# Tuning a minibinder against an ArsR-type helix-turn-helix protein

The target was an HTH arsR-type domain-containing protein from Gemmatimonadota.

Target sequence: MCEVRCIDPAAVARVRADLPTSTSVERASHRLRLLGDPTRLRLLAALACTEELCVCDLTLLVASAPGPTVSESAVSHALRSLRLAGIVAFRKHRRVAYYRLTDPTVQRMLAHLFEAQASPGLDEESFSSSA

Starting binder: SDLKDLFDELDEVIEAVRELNSPESMARFARRHSRLRRRFADFARRARSPEDRRDAAFALEDLDYARLLFREAVAEYLERNQ

In silico complex, binder last:
């Protein structure tokens, strides 16, 4: 709580004009909640590694990772939520749905979130000399 | 199963929210969305398996977000047709 009056009307007016709408905030909040789920993050990380993957391959990749076992049904539900939010899309080919990332902001966030963990550790692991 | 039928209808609602172009389509969407949300909420209360309860909870989140998209579509329509 501010113990003294510190209002700057000009600064408040400038900031208020630039604030996002309530709807925009709700939308962003929903997207962040989706991304805050480890299963969804694993699915998105897999999709960031290649062009497209079907539900069966996505399930196999998530089931291979350390952590709780995830069913194909759960993968399908997670993908549905991501599709509704515009983060992924799919196309059908011969009755198989292939999913891909479609949100550039999410793509950039994933690259940022995982970049530091992949680069330094792999380069420094056990390398002494090449021959 | 009951849950499979609910998710099939959810997929239809998700497609419908992208095609709101008239007051009639918006009224139809609102009724369909409201009924489906009640069916998922009722299912969640009756569900005995943790998996079914979790799946229903995800569907309710999707329906709440679809309502947000619906409100945005209505607001855009009203602004354009003022």
């Amino acid at each position: 709580m501010c113990e003294v009056r510190c209002i700057d009307p000009a600064a408040v007016a400038r900031v208020r004009a630039d604030l996002p709408t309530s709807t925009s905030v709700e939308r962003a909040s929903h997207r962040l909640r989706l991304l805050g789920d480890p299963t969804r993050l694993r699915l998105l990380a897999a999709l960031a590694c290649t062009e497209e993957l079907c539900v069966c391959d996505l399930t196999l990749l998530v089931a291979s990772a350390p952590g709780p076992t995830v069913s194909e049904s759960a993968v399908s539900h997670a993908l549905r939520s991501l599709r509704l939010a515009g983060i992924v899309a799919f196309r059908k080919h011969r009755r198989v749905a292939y999913y891909r990332l479609t949100d550039p902001t999410v793509q950039r966030m994933l690259a940022h979130l995982f970049e530091a963990q992949a680069s330094p550790g792999l380069d420094e692991e056990s390398f002494s000399s090449s021959a | 199963s009951d849950l499979k039928d609910l998710f099939d209808e959810l997929d239809e609602v998700i497609e419908a929210v992208r095609e709101l172009n008239s007051p009639e389509s918006m009224a139809r969407f609102a009724r369909r969305h409201s009924r489906l949300r009640r069916r998922f909420a009722d299912f969640a209360r009756r569900a005995r398996s943790p998996e079914d309860r979790r799946d229903a909870a995800f569907a309710l989140e999707d329906l709440d977000y679809a309502r947000l998209l619906f409100r945005e579509a209505v607001a855009e329509y009203l602004e354009r047709n003022q």

All the structures and outcomes here were computed, and none has been tested experimentally.

## 1. D62N

We begin in the binder's third helix, with D62N, which came out behind the starting sequence in the prediction. The aspartate had hydrogen-bonded to target S81 and rested against S81 and L84. Asparagine kept the hydrogen bond but lost the packing. Since the two side chains are nearly the same size, the missing negative charge may have mattered on this arginine-rich stretch of the target.

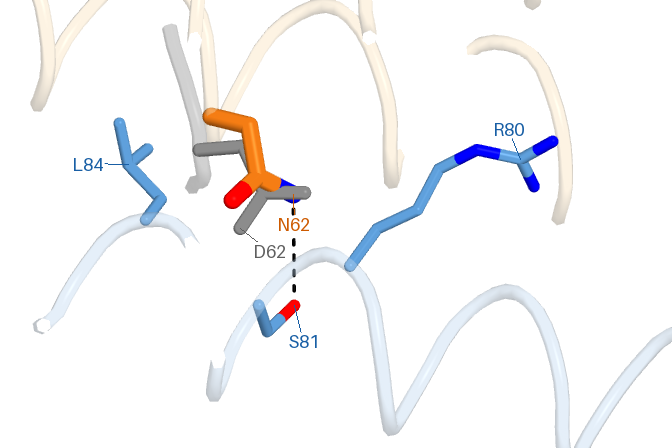
D62N near target R80, S81 and L84, with the old side chain in gray, the new one in orange and target residues in blue. The close-ups each come from a single predicted structure, whose polar contacts are dashed; the description keeps to bonds found in a majority of the models.

## 2. S1P

S1P, at the binder's N-terminus, left the prediction essentially level. Neither serine nor proline held a lasting contact with the target, so there was little to gain or lose. Binder D11 did settle against target R80, but we kept the parent sequence.

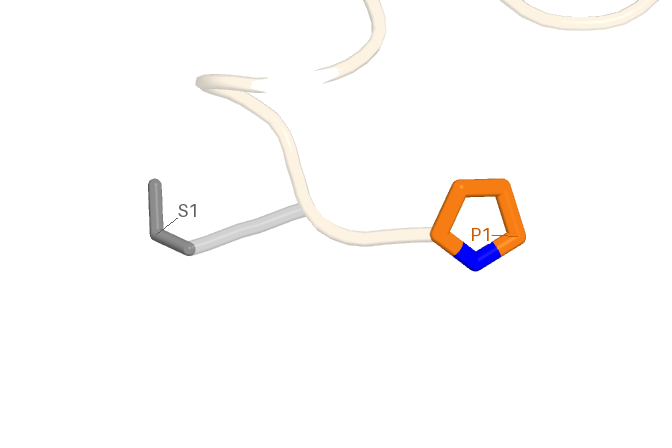
S1P, with the old binder laid onto the new pose and no target residue close enough to draw.

## 3. I14Q

In the binder's first helix, I14Q came out behind. Isoleucine had lain against target R80 and L84, and with glutamine the binder could not be placed reliably. An arginine's stem is hydrocarbon, so those residues probably offered a greasy patch that a polar amide suited poorly.

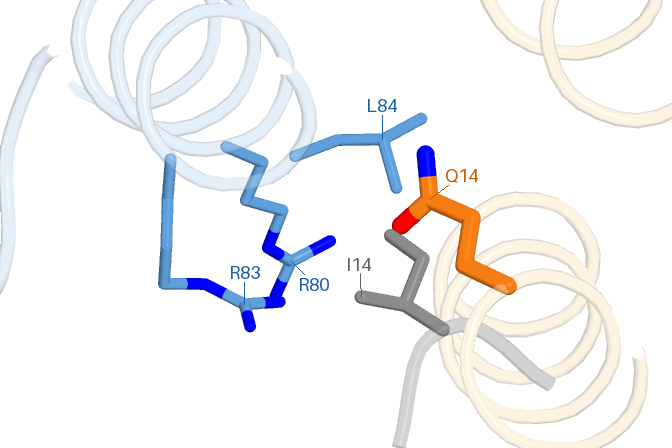
I14Q beside target R80, R83 and L84.

## 4. F7Y

F7Y, also in the first helix, came out ahead in the prediction and became the parent sequence. Phenylalanine had touched target H77 and R80, while tyrosine touched only H77. Elsewhere, binder F58 reached target D37 and binder E61 formed a salt bridge with target R33, although binder Y65 left target A85. The added hydroxyl showed no hydrogen bond to the target, so the benefit may have been indirect.

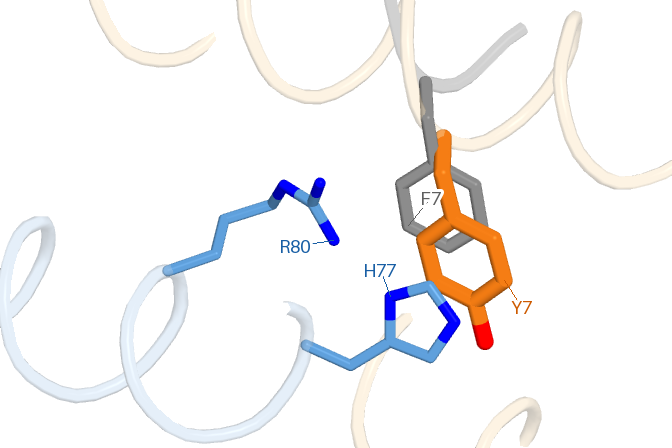
F7Y beside target H77 and R80.

## 5. F58Y

The same substitution in the third helix, F58Y, fell behind the parent sequence. Phenylalanine had packed against target D37 and R40; tyrosine hydrogen-bonded to D37 and leaned on R40 and H77. But binder E51 lost its hydrogen bond to target S71, and binder E61 its salt bridge to target R33. The local gain apparently cost more than it returned.

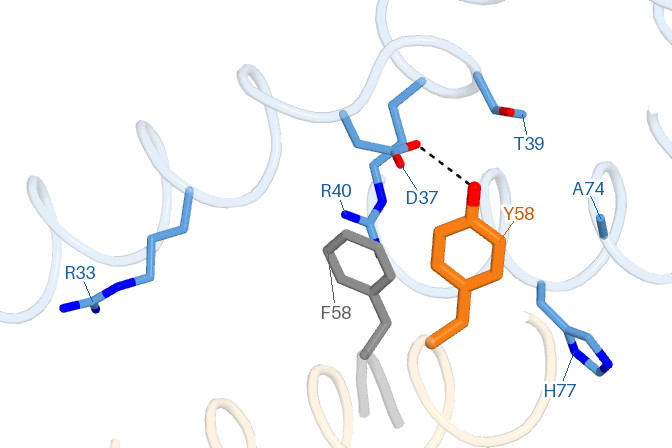
F58Y among target R33, D37, T39, R40, A74 and H77.

## 6. Y65L

Further along that helix, Y65L also came out behind. Tyrosine had spanned target R27, H30 and L84, whereas leucine sat against L34, S81 and L84, and the whole binder shifted. Contacts appeared elsewhere, including a hydrogen bond from binder D55 to target S73, but others went, among them the salt bridge from binder D11 to target R80. A purely nonpolar side chain may have been a poor match for this partly polar site.

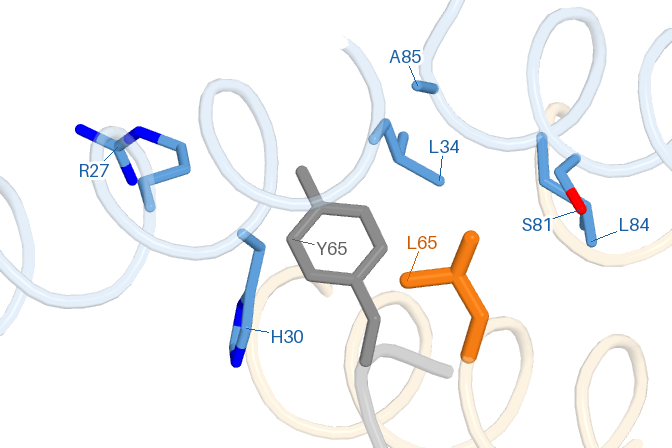
Y65L among target R27, H30, L34, S81, L84 and A85.

## 7. D62Y

Returning to binder position 62, D62Y landed far behind in the prediction. Aspartate had fitted against target S81 and L84, hydrogen-bonding to the serine, but the tyrosine mutant had no dependable binding geometry. The ring was plausibly too bulky here, and it removed the charge as well.

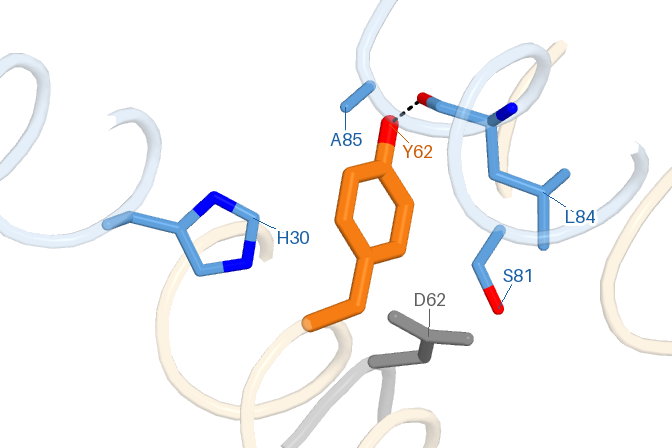
D62Y near target H30, S81, L84 and A85.

## 8. D62A

What about a smaller side chain? D62A came out far behind too, again without a trustworthy placement. Alanine could supply neither the charge nor the hydrogen bond to target S81, so crowding could not be the whole story. Taken with asparagine's milder loss, this suggested a need for a compact hydrogen-bonding group, preferably an acidic one.

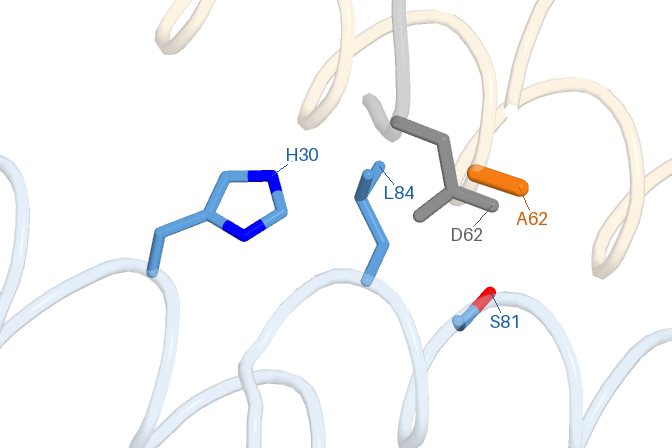
D62A near target H30, S81 and L84.

## 9. L68E

With L68E, in the third helix, the mutant came out ahead and replaced the parent sequence. Leucine had rested on target E26, yet glutamate had no persistent partner. Instead the binder moved: its I14 reached target R83, its F58 reached A74, and its D55 hydrogen-bonded to S73. Meanwhile, binder Y7, D11 and E51 lost their links to target H77, R80 and S71, respectively.

Repulsion from target E26 might have encouraged the move. However, Y65L had produced some of the same changes and fallen behind, so the contacts did not fully explain the gain.

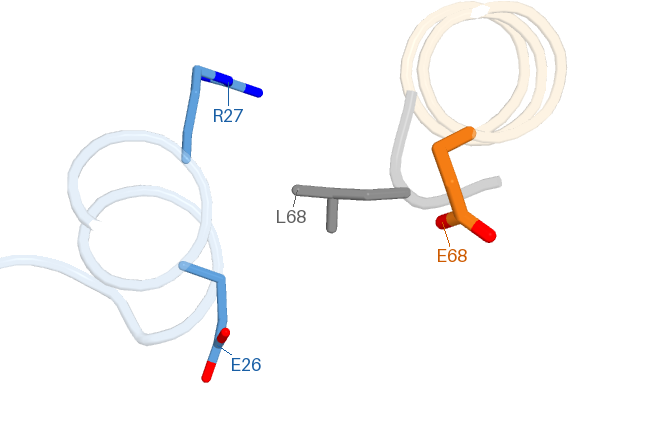
L68E beside target E26 and R27.

## 10. Y65Q

On this new background, Y65Q finished about even and was not kept. Binder Y65 had been hydrogen-bonding to target H30 and packing against H30, L84 and A85. Glutamine stayed on L84 and hydrogen-bonded to S81, while binder D62 lost its bond to that serine and binder E72 its salt bridge to target R27. Hydrogen bonding may explain why glutamine was tolerated and leucine was not, though their parent sequences differed.

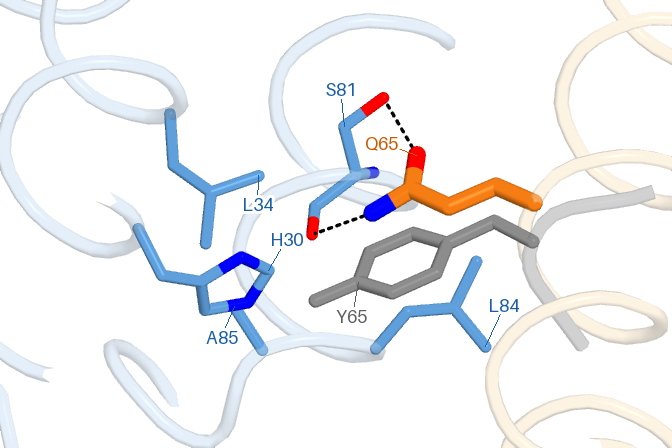
Y65Q among target H30, L34, S81, L84 and A85.

## 11. R54L

R54L, earlier in the third helix, made no real difference to the prediction, and the parent sequence stayed. Arginine had held no stable contact, and leucine only grazed target S71 and S73, small polar residues with little to offer it. Elsewhere, binder D11 met target F90, while binder K4 came near the similarly charged target R95.

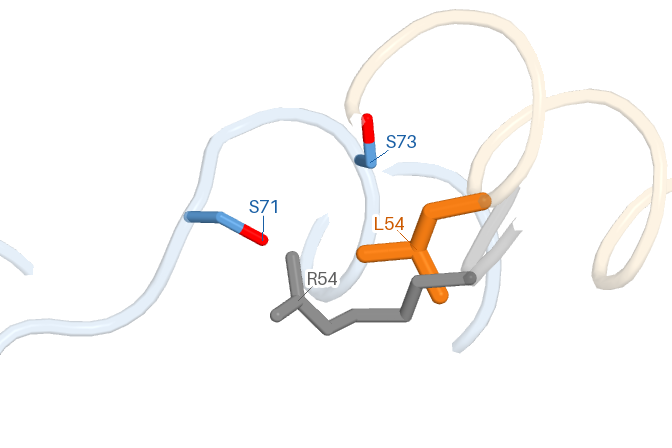
R54L near target S71 and S73.

## 12. R18E

The charge reversal R18E, in the first helix, came out far behind. Arginine had hydrogen-bonded to the backbone of target L84, and glutamate found no lasting partner. Binder D11 and E15 also lost their salt bridges to target R83, and binder D62 its hydrogen bond to target S81. Glutamate cannot donate a hydrogen bond to a backbone carbonyl, and another acid beside D11 and E15 may have unsettled the whole cluster.

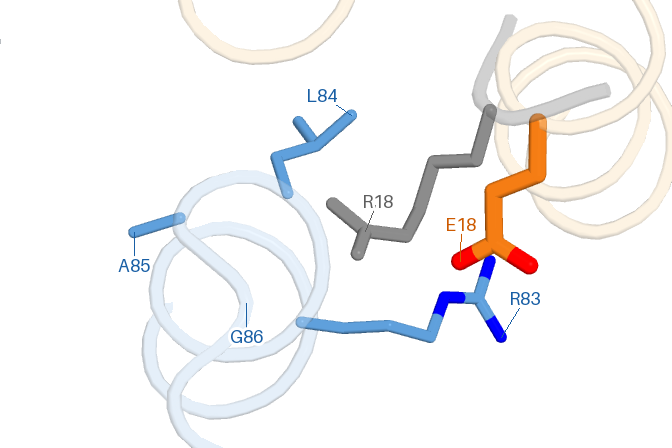
R18E beside target R83, L84, A85 and G86.

## 13. E72L

E72L, in the third helix, came out ahead in the prediction and was carried forward. It exchanged a salt bridge with target R27 for packing against E26 and R27. Leucine probably covered their hydrocarbon stems while removing a negative charge near E26. Binder R18 traded its hydrogen bond to the target backbone for contact with G86, binder Y65 moved from target A85 to S81, and binder D11 reached target F90.

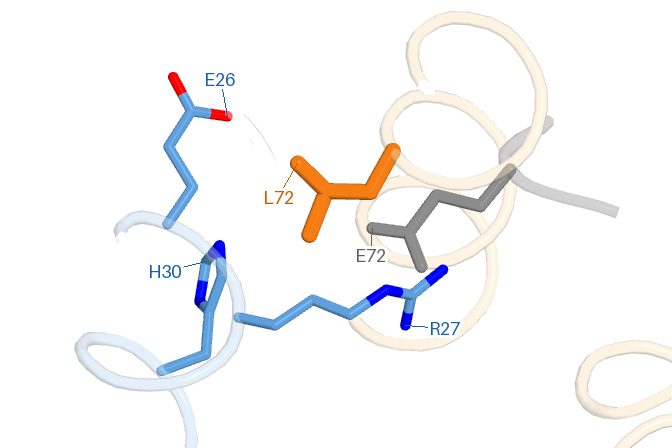
E72L beside target E26, R27 and H30.

## 14. E76D

One helical turn further on, E76D came out roughly level and was set aside. Like glutamate, aspartate touched target T23 and formed a salt bridge with R27. It added a hydrogen bond to T23, but binder E79 lost its own bond and packing there, so the changes seemed to cancel.

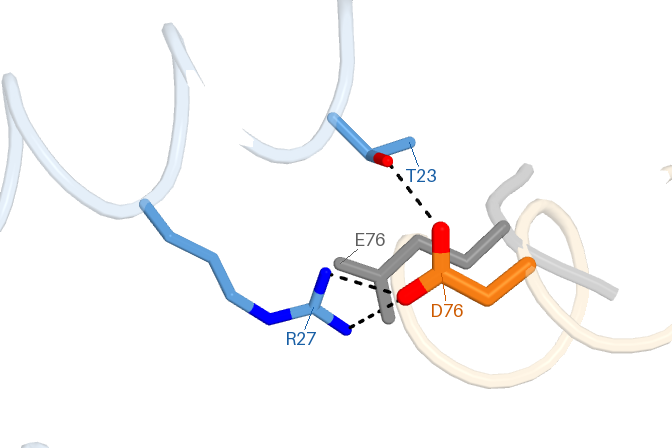
E76D beside target T23 and R27.

## 15. I14K

Back in the first helix, I14K fell far behind the parent sequence. Isoleucine had been nestled against target R80, R83 and L84, and the lysine mutant could not be positioned with any certainty. Like glutamine, lysine put a polar tip into a site that seemed to favor hydrocarbon, and its positive charge was probably repelled by the arginines.

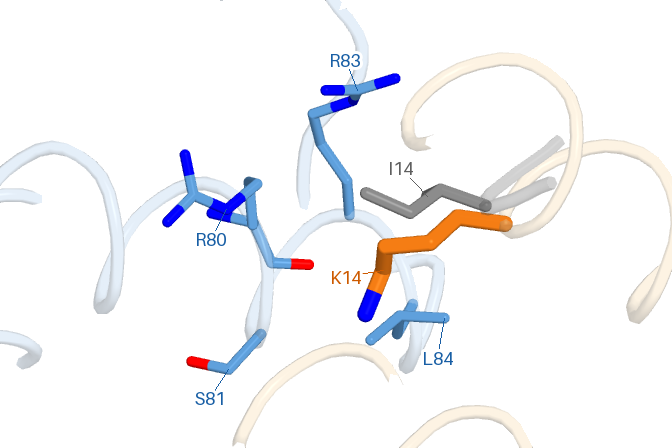
I14K, with the mutant laid onto the earlier design's pose, near target R80, S81, R83 and L84.

## 16. L72G

L72G came out behind in the prediction. Without a side chain, binder position 72 lost its hold on target E26 and R27. Binder R18, Y65 and E76 also left target G86, L34 and T23, respectively, despite some new packing elsewhere. This supported a role for leucine's bulk, although glycine may also have weakened the helix.

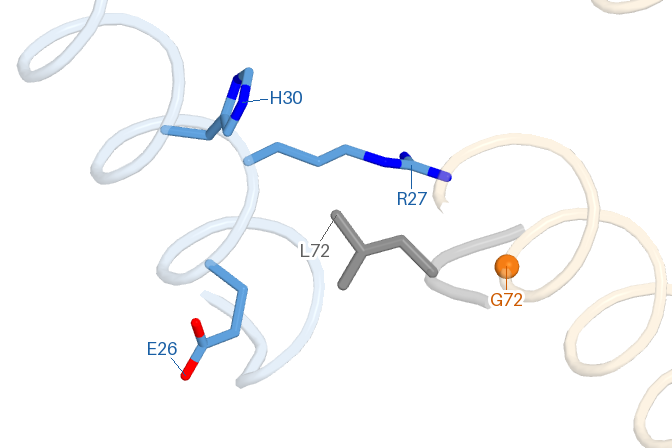
L72G beside target E26, R27 and H30.

## What the predictions favored

The best design combined F7Y, L68E and E72L, and it came out far ahead of the start, with a confidently predicted interface.

Final binder: SDLKDLYDELDEVIEAVRELNSPESMARFARRHSRLRRRFADFARRARSPEDRRDAAFALEDLDYARELFRLAVAEYLERNQ

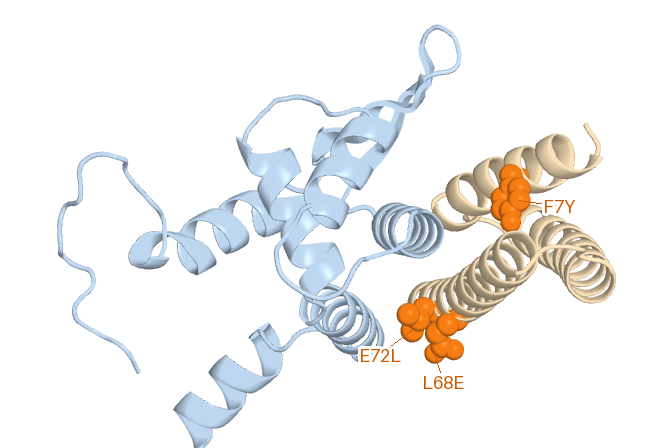
The whole final complex, with the target in pale blue, the binder in pale orange and side chains that differ from the start as orange spheres.

So what did this target want? The predictions favored a hydrophobic side chain at binder position 14, against target R80, R83 and L84, and a small acid at 62. In the final model, binder D62 hydrogen-bonded to target H77 and formed a salt bridge with R80. Binder D11 and E15 paired with target R83, and arginine was strongly preferred to glutamate at neighboring position 18.

Along the third helix, the predictions favored phenylalanine over tyrosine at 58, a side chain able to both pack and hydrogen-bond at 65, and leucine at 72 against target E26 and R27. Either acid served at 76. Binder Y7 and E68 helped in ways their own contacts did not explain, so they offered less general guidance.

The substitutions to avoid, according to these predictions, were polar or positive residues at binder position 14, an acid at 18, loss of the aspartate at 62, leucine at 65 and glycine at 72.